Side-chain changes in a minibinder against a bacterial riboflavin kinase

Target, bacterial riboflavin kinase: MGKRAGRNPDKKQFGKGLKMTGTVVSGLGVSASFLAIPWVNEQINQKLNFSPYYGTLNIDVHDPNIQKALKKQKSERIVPAEKDFCDALLFGGVIAGRYRCGIILPLVSGYPESILEVVAPVHLKHALGIKDGDGVEVEVQVHV

Starting binder: NEFRETLLREIEFIEFEATFYVKLLEKQLERAEGDEEKRKIIREAIEEIERDYEEVLQRVLRRLQ

Structure prediction before any mutation:
């Protein structure tokens, strides 16, 4: 372990996870179909203790290294029950300081490197009153 | 500018979504040989994703101009 490999010592003192801000972006809504698959939503329920709304809030956190950093952390995993699906990492979190959420990181080549997909038991855009282009804070739990 | 960067990120994300899910469905289509009802459902899902991608892309492109 390099002593000073760019780590901020204050984060060790104050948080259970990584806090970041991002900008809301839209997707095609295909995540709704994915989250409706029983082996997906059941694993989220088992591991994060909530039933997800079938849709994601997608945020650009403006950090092309964020996913590499998350891959180094201890996480839950969504393991496919069907052929041709990839594994995904699953983290707990809090969005906007208000809602429990999960962060899904698909383990697939070409996944946009600064995007985080957020799931929650509620429709987050509606619950937070936010739209594409708005800023939002997310805390990703990395030591559970 | 920040507005333009956000729209470009949106294009990048929808392109990834369309590419990834169409390729996944094409593999499922290959595995459904002999089950024409299932193949029809899969083909319709691919067409829907492609239509949604084009619709969103055109909307974003209009906002970039």

All structures and effects on binding described here were predicted by computation, and none was measured.

Step 1. The starting binder was the first template for changes, and received E2->Q/F20->Y in helix 1. E2 had no lasting target contact, while F20 lay against the target's V108. Following these changes, the complex was predicted to be more stable, and the variant became the template. Q2 hydrogen-bonded to the target's H62, and Y20 stayed against V108. The new bond may have helped, but neither change was tested alone.

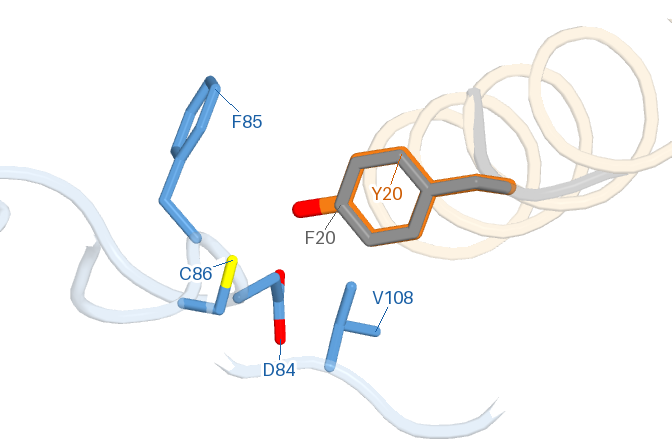
F20->Y near target residues D84, F85, C86 and V108, with the old side chain in gray, the new one in orange and the target's residues in blue. The close-ups each come from a single predicted structure, whose polar contacts are dashed; the text goes by what most predictions agree on, which may be fewer bonds.

Step 2. R31->Y/Y53->S altered both helices. R31 had formed a salt bridge with the target's D84, close to the like-charged K83, and Y53 in helix 2 had rested on target L28. Next to the template, this variant was predicted to bind far worse, and it was dropped. Y31 touched K83 and D84 and hydrogen-bonded to the latter, while S53 still reached L28. Losing the charge pair, the bulky ring at 53, or both could account for the decline.

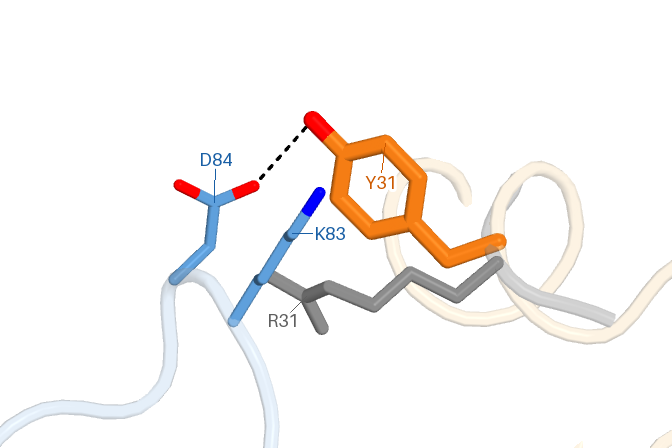
R31->Y near target K83 and D84, with the old binder superimposed on the new pose.

Step 3. E10->G/Q28->F followed in helix 1. E10 had touched target V25 and S26 and bonded to the S26 backbone, but lay near the acidic D132; Q28 had no regular partner. Tighter binding was computed, and this variant became the template. G10 only grazed V25 and S26, whereas F28 settled on target F85. Elsewhere, the binder's R9 gained a salt bridge to D60, and its F13 and I14 reached Y111 and S26, respectively. Relief of charge repulsion and the new aromatic contact were both plausible causes.

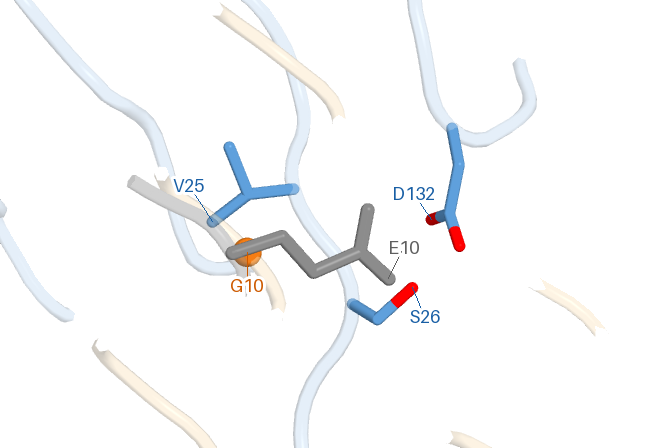
E10->G near target V25, S26 and D132.

Step 4. E17->R/L24->K introduced positive charges into helix 1. E17 had touched target L28 and V30 and hydrogen-bonded to the L28 backbone, close to the like-charged E117; L24 had covered target D84 and F85. The modelled interface was much worse than the template's, and the pair was discarded. R17 formed a salt bridge with E117 but gave up L28 and V30, while K24 bonded to the D84 backbone and left F85. The binder's Y20 also lost a bond the template had made to the C86 backbone. The new polar links apparently could not repay these losses.

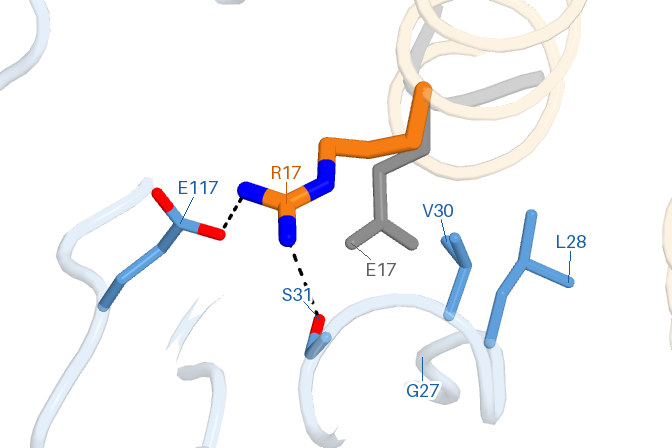
E17->R near target G27, L28, V30, S31 and E117.

Step 5. Y21->V/F28->G removed rings from helix 1, where Y21 had lain against target V30 and F28 against target F85. The pair amounted to a predicted downgrade in binding and was not kept. V21 touched V30 and F34, but G28 made no lasting contact, and the binder's F13 and I14 lost Y111 and S26. Uncovering F85 may have been costly, as may placing glycine and valine, both weak helix formers, in this helix.

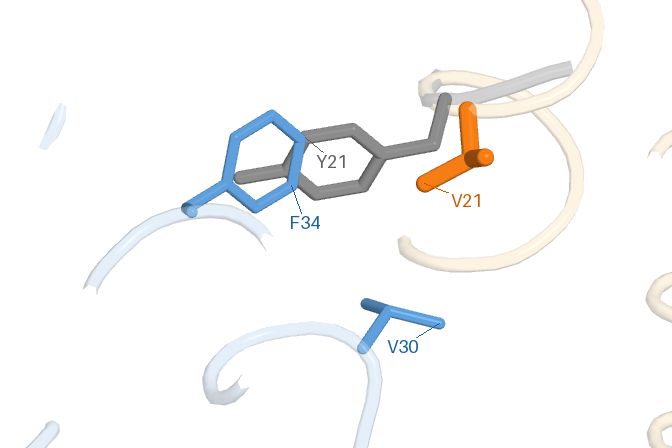
Y21->V near target V30 and F34.

Step 6. E17->Q was made alone, replacing the acid that touched target L28 and V30, bonded to the L28 backbone and sat near target E117. The predicted result was improved binding, and the variant became the template. Q17 no longer touched V30, but kept the L28 contact and backbone bond and added a hydrogen bond to target S31. An amide of similar size probably suited the site because it preserved hydrogen bonding without repelling E117.

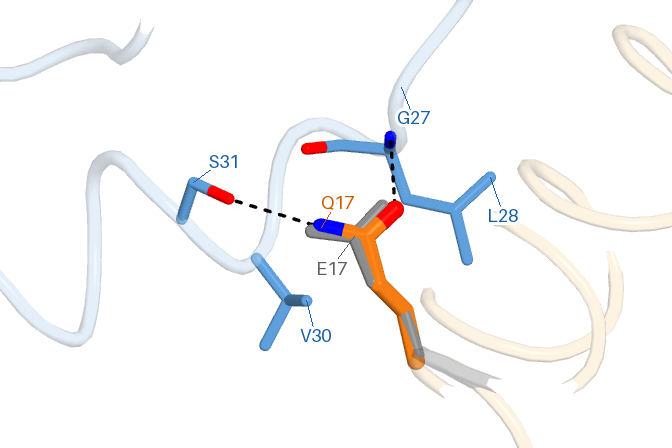
E17->Q near target G27, L28, V30 and S31.

Step 7. In E12->N/Y53->F, the binder's E12 had only brushed target P112, and Y53 had rested on target L28. After the changes, the modelled complex was about as stable, so the template stood. N12 remained marginal, F53 kept L28, and the binder's R9 gained a hydrogen bond to target H62. The hydroxyl at 53 appeared dispensable.

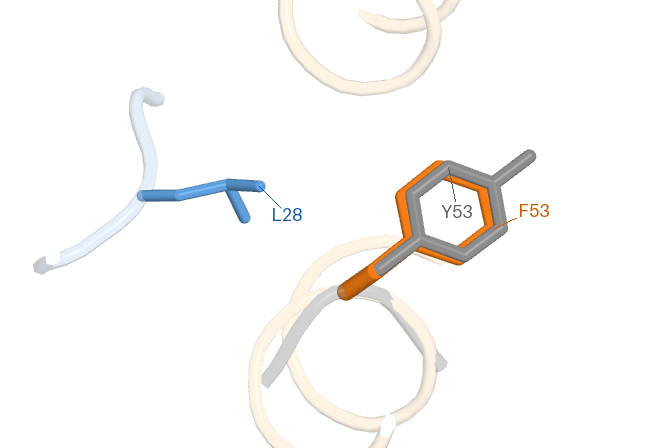
Y53->F near target L28.

Step 8. I49->L/R59->V lay in helix 2, where I49 had touched target V30 and R59 had no persistent target contact. The variant was predicted to bind about as well as the template, which was retained. L49 still met V30, and V59 stayed clear of the target. Either aliphatic isomer seemed adequate at 49.

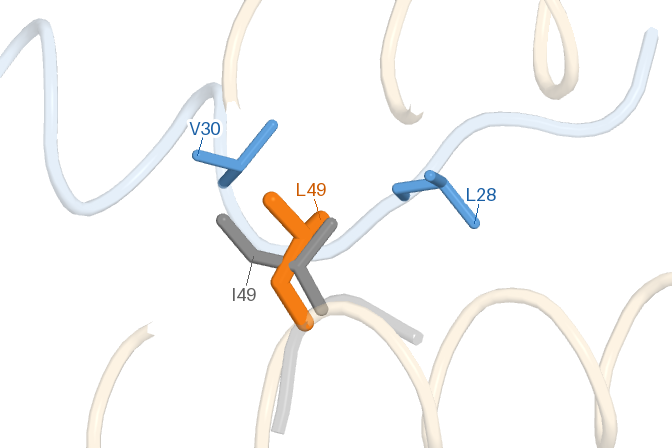
I49->L near target L28 and V30.

Step 9. Q17->R replaced the amide that lay on target L28 and hydrogen-bonded to its backbone and to S31. Much weaker binding was computed, and the change was rejected. R17 touched L28 and formed a salt bridge with target E117, but made neither hydrogen bond. In helix 2, Y53 and V56 lost L28, although D52 gained a bond to the target's V30 backbone. Arginine was probably too long to fit without disturbing the packing around this loop, which could also explain step 4.

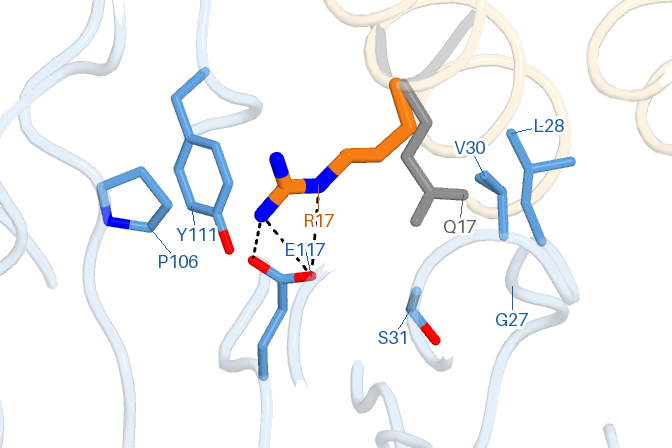
Q17->R near target G27, L28, V30, S31, P106, Y111 and E117.

Step 10. D52->S/V60->A shortened side chains in helix 2. D52 had touched target L28 and hydrogen-bonded to the G29 backbone; V60 had just skimmed target S26. The predicted interface was worse than the template's, and the pair was set aside. S52 lost the bond and hardly reached L28, A60 had no lasting contact, and the binder's Y53 also left L28, though Q17 gained V30. Position 52, having more to lose, was the likelier cause.

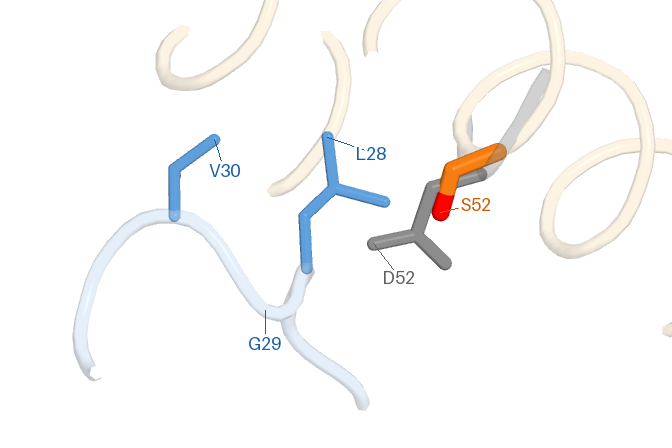
D52->S near target L28, G29 and V30.

Step 11. V56->K/R63->E also concerned helix 2, where V56 had lain against target L28 and R63 had only a glancing contact with target D132. The pair was roughly neutral for predicted binding and was not adopted. K56 exchanged the L28 contact for a hydrogen bond to the target's G27 backbone, while E63 had no regular partner. The loss and gain at 56 may have offset each other.

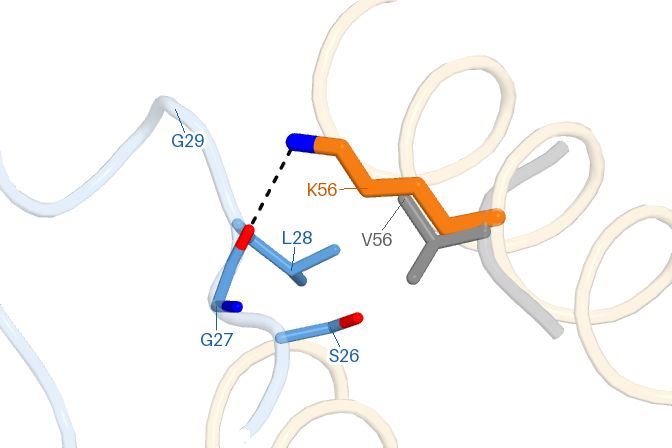
V56->K, from the paired change, near target S26, G27, L28 and G29.

Step 12. V56->K was then made alone, again replacing the valine beside target L28. Predicted binding was essentially unaffected, and the template remained. K56 once more bonded to the G27 backbone, and the binder's Q17 gained contact with G27. This supported an even trade at 56 and suggested that R63->E had mattered little.

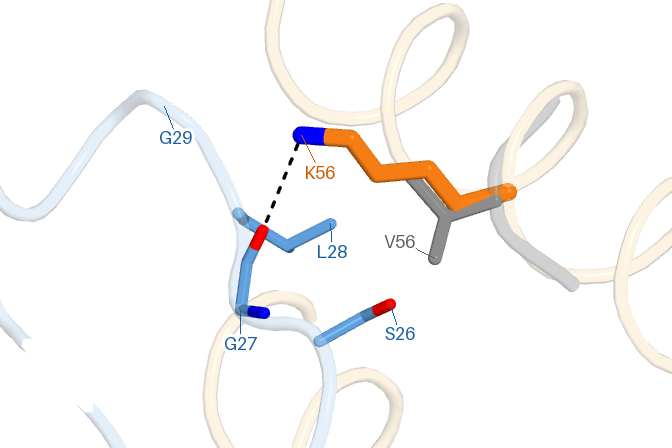
V56->K, as a single change, near target S26, G27, L28 and G29.

Step 13. F13->Y added a hydroxyl to the helix 1 ring nestled among target G27, N58, Y111, P112, I115 and E117. The resulting complex was predicted to be about equally stable, and F13 was kept. Y13 hydrogen-bonded to N58 and E117 but lost Y111. The cost of stripping water from these polar groups may have cancelled the benefit of the bonds.

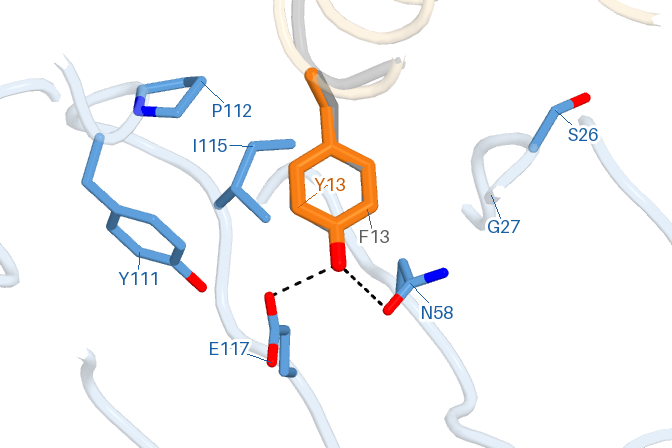
F13->Y near target S26, G27, N58, Y111, P112, I115 and E117.

Step 14. In Y20->W/R63->K, the binder's Y20 had touched target V108 and hydrogen-bonded to the C86 backbone, while R63 had scarcely met target D132. The variant was expected to bind about as well as the template and did not replace it. W20 kept V108 and reached target F85 but lacked the bond; K63 made no lasting contact. Broader packing may have compensated for the missing hydroxyl.

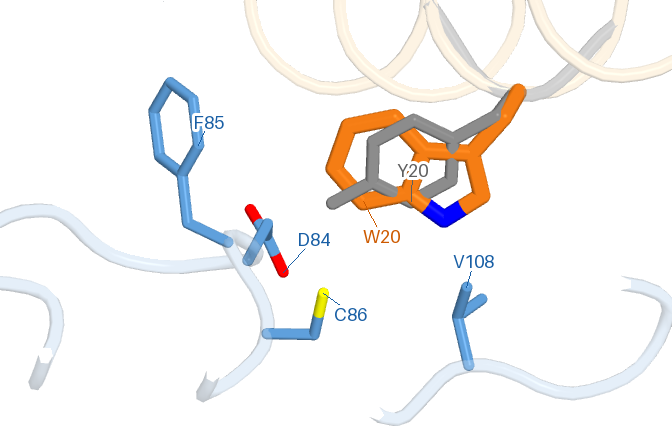
Y20->W near target D84, F85, C86 and V108.

Step 15. Y21->F/V60->G altered the binder's Y21, which lay against target V30 and F34, and V60, which grazed target S26. Computed binding was essentially unaltered, leaving the template in place. F21 kept both partners, and G60 had none. The binder's Q2 also gained a bond to target T23, and Y20 packed against C86. Neither the hydroxyl at 21 nor the side chain at 60 seemed necessary, which strengthened the case for D52 in step 10.

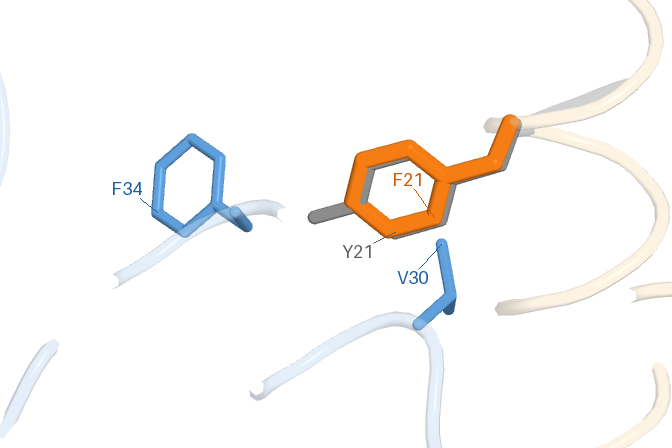
Y21->F near target V30 and F34.

Step 16. R9->K/F28->Y lay in helix 1, where R9 had touched target D60 and F28 had covered target F85. The modelled interface was about equal to the template's, so the pair was not carried forward. K9 touched D60 and I115, while Y28 kept F85 and hydrogen-bonded to target E82 and the K83 backbone. The contacts did not explain why these additions brought no gain.

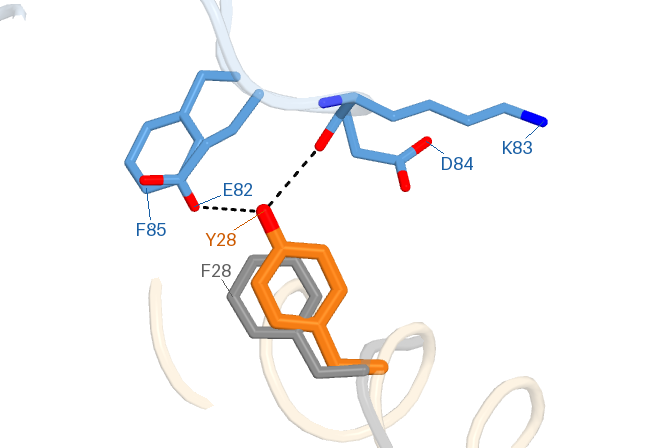
F28->Y near target E82, K83, D84 and F85.

The best design was the template from step 6, carrying E2->Q/E10->G/E17->Q/F20->Y/Q28->F. It was predicted to bind far better than the starting binder, and its interface was modelled with confidence.

Final binder: NQFRETLLRGIEFIEFQATYYVKLLEKFLERAEGDEEKRKIIREAIEEIERDYEEVLQRVLRRLQ

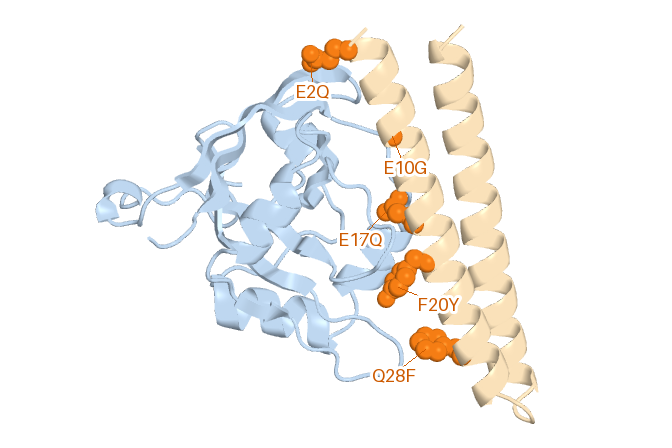
The final complex, with the target in pale blue, the binder in pale orange and the side chains that differ from the start as orange spheres.

Against this target, the predictions favored a binder whose first helix carries most of the interface through aromatic and aliphatic side chains. Its F13 and F16 covered the target surface around Y111 and P112, I14 met S26 to L28, Y20 and Y21 met V108 and V30, and L24 and F28 covered F85. Alternative rings were tolerated at 13, 20, 21 and 28. Polar support came from R9 beside target D60 and R31 paired with D84. Helix 2 helped enclose the target's L28 to V30, with an aliphatic residue at 49, a backbone-bonding aspartate at 52, a ring at 53 and either valine or lysine at 56.

The clearest preference, isolated by single changes, was for a neutral amide at binder position 17, able to bond to the target's L28 backbone and S31. Glutamate was less favorable there, and arginine much less so despite its salt bridge. Paired changes argued more tentatively against an acid at 10 near target D132, lysine at 24, loss of the charge at 31, and small residues at 21, 28, 52 or 53. Added hydrogen bonds often brought no predicted gain, so the results favored preserving close packing around target L28 and F85 while avoiding acids beside the target's own.